# Variants of a minibinder against a bacterial RiboL-PSP-HEPN domain-containing protein

The target was a bacterial RiboL-PSP-HEPN domain-containing protein.

Target sequence: MEEAAQILDFLPRSFKHQNEQDYVNFLWDAFVSNYEAEQYQFALLAYHMLFMSGVYCSLWQIRSSRSDLFTNALLFHQHEEAMLNATSPFVFHKAQESSIFKFMRLIDCEDQHIGKLTKLVKDRNSIAHSNGNIFFSTKAAADIQIAEVIRQLTVVQELMKPVLHSCLKQFLIESYNSESRAYTLAEDQIRESLIHDNYFSRQDISSCLRFDIESLRSEEHFADIQALFHSFTTAYTEE

Starting minibinder: MTSKEQMEILIEQLKEKLEKTDDSSENFEFVFSLIGEFAFNSEEAPSIKELLELLFKILTLLAKHEKEVAREENQ

In silico complex, binder last:
Amino acid sequence: MEEAAQILDFLPRSFKHQNEQDYVNFLWDAFVSNYEAEQYQFALLAYHMLFMSGVYCSLWQIRSSRSDLFTNALLFHQHEEAMLNATSPFVFHKAQESSIFKFMRLIDCEDQHIGKLTKLVKDRNSIAHSNGNIFFSTKAAADIQIAEVIRQLTVVQELMKPVLHSCLKQFLIESYNSESRAYTLAEDQIRESLIHDNYFSRQDISSCLRFDIESLRSEEHFADIQALFHSFTTAYTEE
Amino acid sequence: MTSKEQMEILIEQLKEKLEKTDDSSENFEFVFSLIGEFAFNSEEAPSIKELLELLFKILTLLAKHEKEVAREENQ
């Protein structure tokens, strides 16, 4: 159970919209309830949906940071308009999972790793066919699958670092180039305009704490940008 | 429309989908789409308890269907 809870570090801990918060809480509660009842097949289905939620948040960040590449990858895609106009990463469930994983090429994910993501889908499908064969019916088998999900999220997280740093850089610059900055308090600006708007997880935040603020020294408002970045690191270092 | 009425509509849609296809990936993706529809597109936002109820009902129907498909293919 402690190892399984690591998936929550790859998902946002708070959301702008209550229904998104409720959805993630629902998936986690469904996992815990079934895992504790030794219903490992159902537990792993809920866990797969948590995994896909993390992938959708990563895809959202790719769309935000590399919009031209994202748009070009969608050309003639069945769900092009829905994905381009999505107001939440959870809309991405409309696309096939195999199609979603191909977007990982936009963060230089190798075909071997895309194949491992696809295998998680195949493993999920075998749950449905296992009623006579007891696949994933033991704690040990379920724990192996949980560990593989965490391993693949960790790989994606490492590859996402340039995208996350680009989201942070854009946030810092735009906070002082906007005539209508939405929040006067730095804490509120960071929570809403950086973390909620980009669907940052705890792991995403940790990656951004290591951003090289001196790379922005030539910006017009660098002193203010640096102070905002310091507010961010001060508020989130105690993770 | 109440969350209970919406849930029953989505359950009937799943039953119709399962009559048309035996493909596991397609059926699971449809199931996840229905759960997403209930979670994000209902007129009244469902509670966590209502989401758990829908998940249980849908997964039970899917498991029963997959078992029936496997039995028929072995005949």
């Amino acid at each position: 159970m402690e190892e399984a809870a690591q998936i929550l570090d790859f998902l946002p801990r708070s959301f702008k919209h209550q229904n998104e918060q409720d959805y993630v809480n629902f998936l986690w509660d469904a996992f815990v309830s079934n895992y504790e009842a030794e219903q490992y097949q159902f537990a792993l289905l809920a866990y797969h949906m948590l995994f896909m939620s993390g992938v959708y948040c990563s895809l959202w960040q790719i769309r935000s940071s590399r919009s031209d590449l994202f748009t070009n990858a969608l050309l003639f895609h069945q769900h092009e308009e829905a994905m381009l106009n999505a107001t939440s990463p959870f809309v991405f469930h409309k696309a096939q999972e195999s199609s979603i994983f191909k977007f990982m090429r936009l963060i230089d994910c190798e075909d071997q790793h895309i194949g491992k993501l696809t295998k998680l889908v195949k493993d999920r499908n075998s749950i449905a066919h296992s009623n006579g064969n007891i696949f994933f019916s033991t704690k040990a088998a379920a724990d192996i699958q949980i560990a593989e999900v965490i391993r693949q999220l960790t790989v994606v997280q490492e590859l996402m670092k340039p995208v996350l740093h680009s989201c942070l850089k854009q946030f810092l610059i735009e906070s002082y180039n906007s005539e209508s900055r939405a929040y006067t308090l730095a804490e509120d600006q960071i929570r809403e305009s950086l973390i909620h708007d980009n669907y940052f997880s705890r792991q995403d935040i940790s990656s951004c704490l290591r951003f090289d603020i001196e790379s922005l020294r030539s910006e017009e408002h660098f002193a203010d940008i640096q102070a905002l970045f310091h507010s961010f690191t001060t508020a989130y270092t105690e993770e | 429309m109440t969350s209970k009425e919406q849930m029953e509509i989505l359950i009937e849609q799943l039953k119709e989908k399962l009559e048309k296809t035996d493909d596991s990936s397609e059926n699971f993706e449809f199931v996840f789409s229905l759960i997403g529809e209930f979670a994000f597109n209902s007129e009244e936002a469902p509670s966590i308890k209502e989401l758990l109820e829908l998940l249980f009902k849908i997964l039970t129907l899917l498991a029963k269907h997959e078992k029936e498909v496997a039995r028929e293919e072995n005949q």

Nothing was measured in a laboratory: all structures and effects on binding were computed predictions.

## 1. E to Q at position 29

In the binder's second helix, E29 lay against target Q96 and E97, hydrogen-bonding to the backbone of E97 despite their shared negative charge. The swap to Q kept the size and removed the charge.

The variant was predicted to bind worse than its parent, the starting design. It could not be placed reliably on the target, so it was unclear why relieving an apparent repulsion did not help.

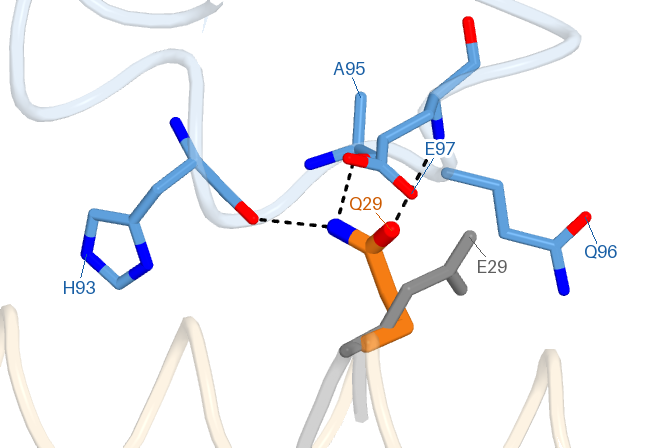
E to Q at position 29, with the old side chain in gray, the new one in orange, and target H93, A95, Q96 and E97 in blue. Only one of the repeated predictions is pictured each time, with dashes for its possible hydrogen bonds; the discussion ignores those that don't recur across predictions.

## 2. P to A at position 46

P46, in a binder loop, only grazed target D22. With A in its place, the modelled interaction got weaker and the binding geometry became uncertain. Proline restricts the backbone, so it may have helped set the turn between the second and third helices.

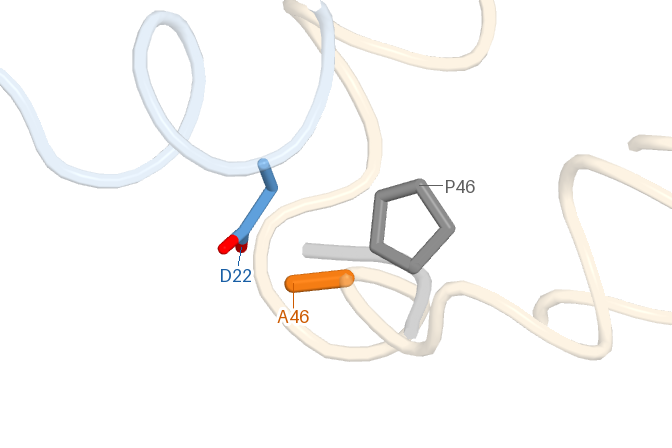
P to A at position 46, beside target D22.

## 3. L to V at position 51

L51, in the binder's third helix, rested on target F26. Predicted binding was weaker with V, and no dependable arrangement of the complex emerged. The shorter side chain may have fallen short of the ring, and valine is also less suited to helices.

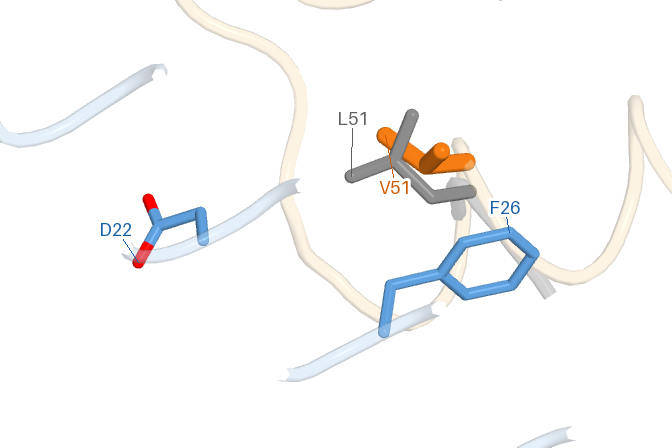
L to V at position 51, with target D22 and F26.

## 4. F to L at position 28

From the second helix, binder F28 nestled among target L45, R124, N125 and A128. The L variant was predicted to bind worse, and its contacts could not be trusted. Although still hydrophobic, leucine probably covered less of this patch than the broad ring had.

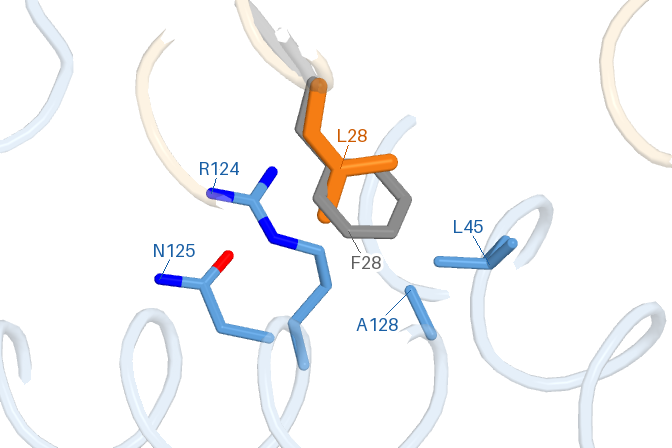
F to L at position 28, with target L45, R124, N125 and A128.

## 5. E to W at position 29

This swap put a large aromatic ring where binder E29 had met target Q96 and E97. The modelled interaction weakened, leaving the binder's placement in doubt. Losing the hydrogen bond to the target backbone was a plausible cause.

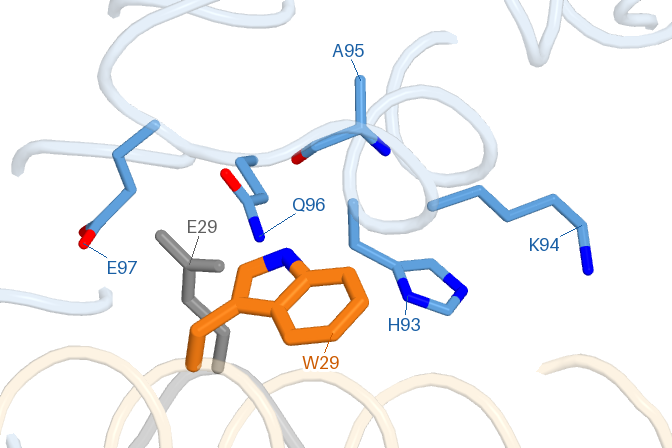
E to W at position 29, with target H93 through E97.

## 6. E to Y at position 29

Y offered a ring and a hydroxyl in place of the binder carboxylate beside target Q96 and E97. Predicted binding was weaker, again without a reliable structure. Since Q, W and Y differ widely in shape and all fared worse, the charged carboxylate may have been the better partner for the target backbone.

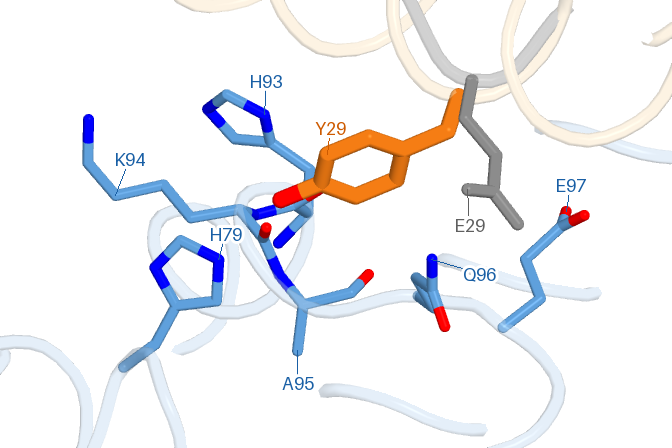
E to Y at position 29, overlaid on the parent's pose, with target H79 and H93 through E97.

## 7. A to T at position 63

A63, in the binder's third helix, had no lasting contact with the target. Swapping it for T left predicted binding essentially unchanged, and the parent was kept.

T63 reached target A128, while binder E66 gained contact with target H129. These additions were apparently too modest to matter.

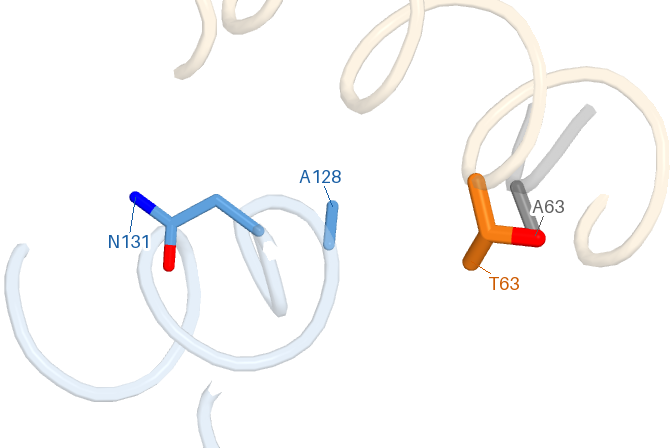
A to T at position 63, with target A128 and N131.

## 8. A to K at position 39

The small A39 of the binder's second helix sat against target Y23. The K variant was predicted to bind worse and had no well-defined position on the target. A long, charged side chain may have been hard to accommodate where a methyl group had met the ring.

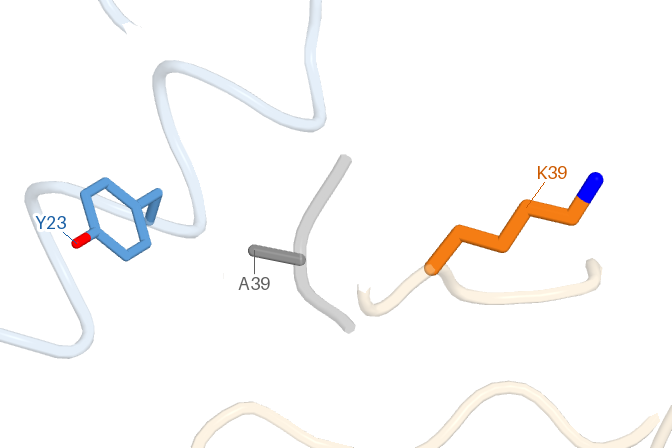
A to K at position 39, overlaid on the parent's pose, with target Y23.

## 9. S to H at position 25

Early in the second helix, binder S25 formed a hydrogen bond with target N125. Introducing H made the modelled interaction weaker and the structure too uncertain to interpret. Histidine can also form hydrogen bonds, but its bulkier ring may not have matched the spacing that suited serine.

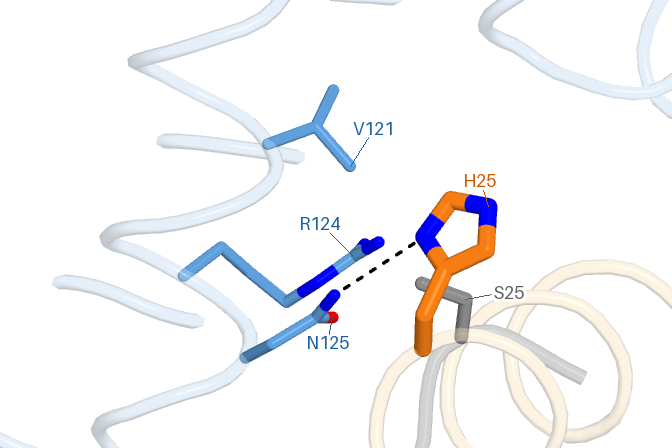
S to H at position 25, with target V121, R124 and N125.

## 10. F to L at position 38

F38 belonged to the binder's second helix but did not consistently touch the target. With L, predicted binding was weaker and no trustworthy complex was obtained. Interface contacts did not explain this; the ring may have supported the binder's own fold.

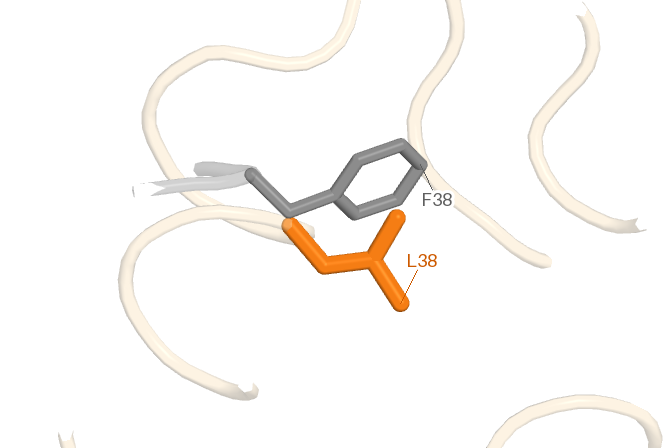
F to L at position 38, with no target residue near enough to draw.

## 11. F to Q at position 56

F56, in the binder's third helix, also lacked a persistent target contact. The Q variant was predicted to bind far better and became the new parent.

Q56 made no steady contact either, although binder S24 now touched target H129. That hardly accounted for so large a change. Replacing a bulky hydrophobic ring with a polar, helix-friendly side chain may have helped the binder fold or settle against the target.

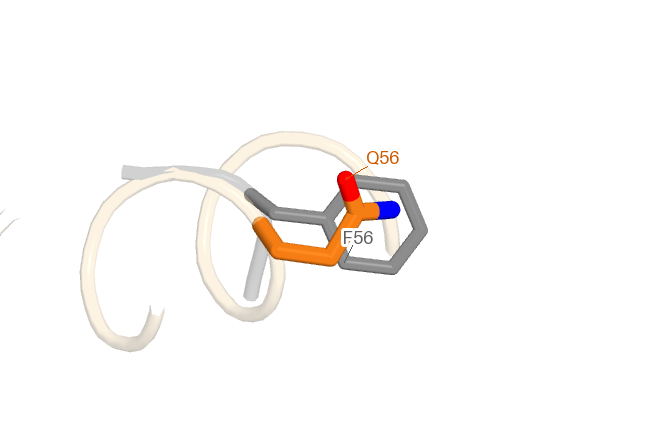
F to Q at position 56, with no target residue within drawing range.

## 12. A to F at position 63

In the parent carrying Q56, binder A63 still made no regular contact with the target. The swap to F strengthened the modelled interaction and was carried forward.

The ring lay against target Q41, F42, L45, I127 and A128. Binder Q56 also came to touch target F42, while binder S24 lost its hydrogen bond and packing with target H129. F63 probably filled a largely hydrophobic patch that A and T were too small to span, though T had been tried in a different parent.

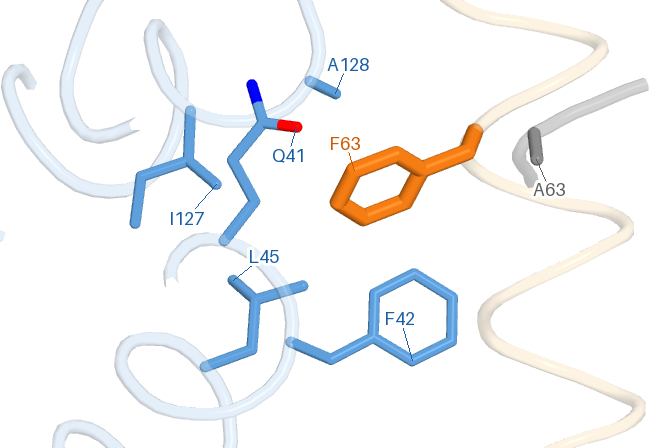
A to F at position 63, with target Q41, F42, L45, I127 and A128.

## 13. G to P at position 36

G36, within the binder's second helix, just brushed target H93. Predicted binding was far weaker with P, and the swap was dropped.

P36 pressed against target H93, and binder E37 hydrogen-bonded to that same residue. Binder F32 traded target H48 for L45, and binder I35 gained target Y23. Meanwhile, binder S24 and F28 lost their packing against target N125 and L45, respectively. Proline lacks the backbone NH that a helix relies on, so it probably distorted this helix at a cost the new contacts could not repay.

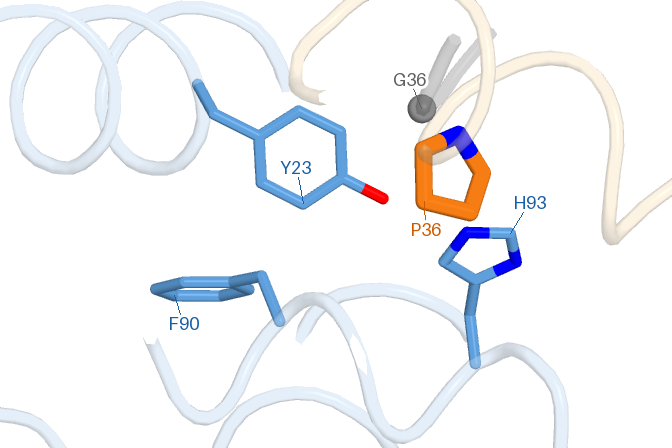
G to P at position 36, with target Y23, F90 and H93.

## 14. L to F at position 55

L55, in the binder's third helix, leaned on target F26. With F there, the variant was predicted to bind better, and it took over as parent.

F55 kept that contact and extended to target A30 and A46, suggesting that the larger ring filled spare hydrophobic space. Elsewhere, binder E37 formed a salt bridge with target K94 and binder I48 met target D22, while binder E66 lost a hydrogen bond to target H129.

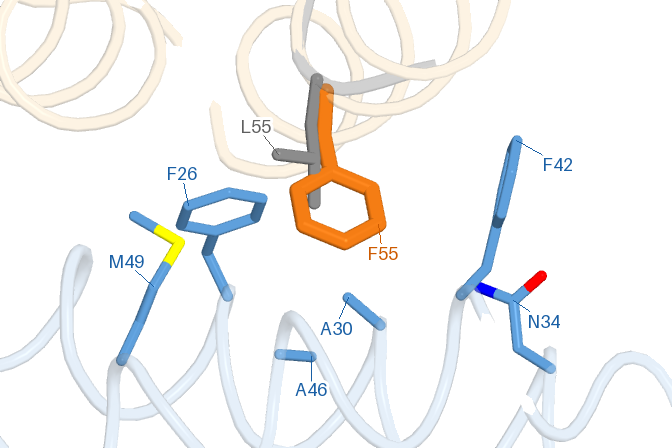
L to F at position 55, with target F26, A30, N34, F42, A46 and M49.

## 15. N to E at position 41

N41, late in the binder's second helix, had no stable partner on the target. The modelled interaction was about as strong with E, so the parent stayed.

E41 formed a salt bridge with target K94, but binder E37 lost its own bridge to that lysine. One acidic residue seemed simply to have replaced the other.

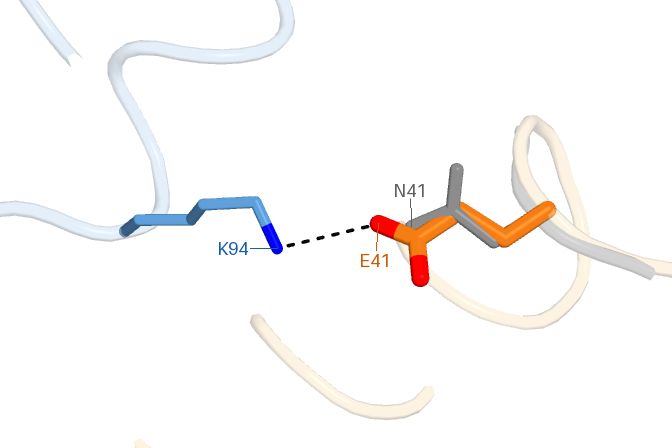
N to E at position 41, with target K94.

## The resulting design

Variant 14 was the best overall and was predicted to bind far better than the starting design, in a confidently modelled complex. It combined L to F at position 55, F to Q at position 56 and A to F at position 63.

Final sequence: MTSKEQMEILIEQLKEKLEKTDDSSENFEFVFSLIGEFAFNSEEAPSIKELLELFQKILTLLFKHEKEVAREENQ

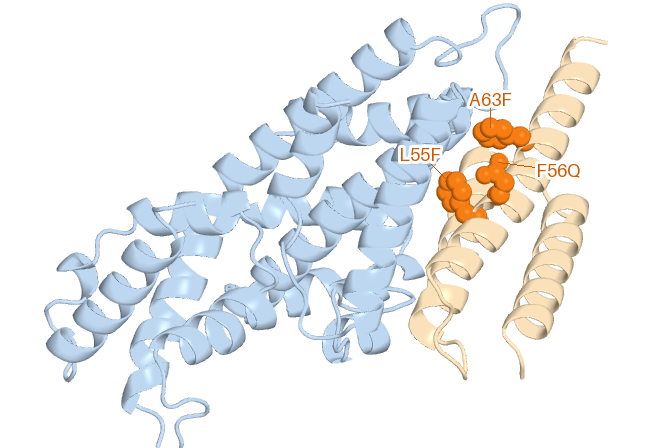
The final complex, with the target in pale blue, the binder in pale orange, and side chains that differ from the start as orange spheres.

## What the predictions favored

The predictions favored two binder helices presenting large hydrophobic side chains. On the third helix, F was preferred at position 55, against target F26, A30 and A46, and at position 63, around target F42, L45 and I127. L did better than V at position 51, with binder I48, L52 and L59 extending that face. On the second helix, F did better than L at position 28. Binder F32, I35 and F40 also lined the interface but were never varied.

Among polar binder residues, the predictions favored keeping S25 beside target N125 and E29 beside the backbone of target E97. Q was strongly preferred to F at position 56, for reasons the contacts left open.

They argued against proline at position 36, lysine in place of the small A39, and the swaps tried at binder P46 and F38, even though those two had little or no target contact. Adding a second acidic partner for target K94 brought no predicted gain.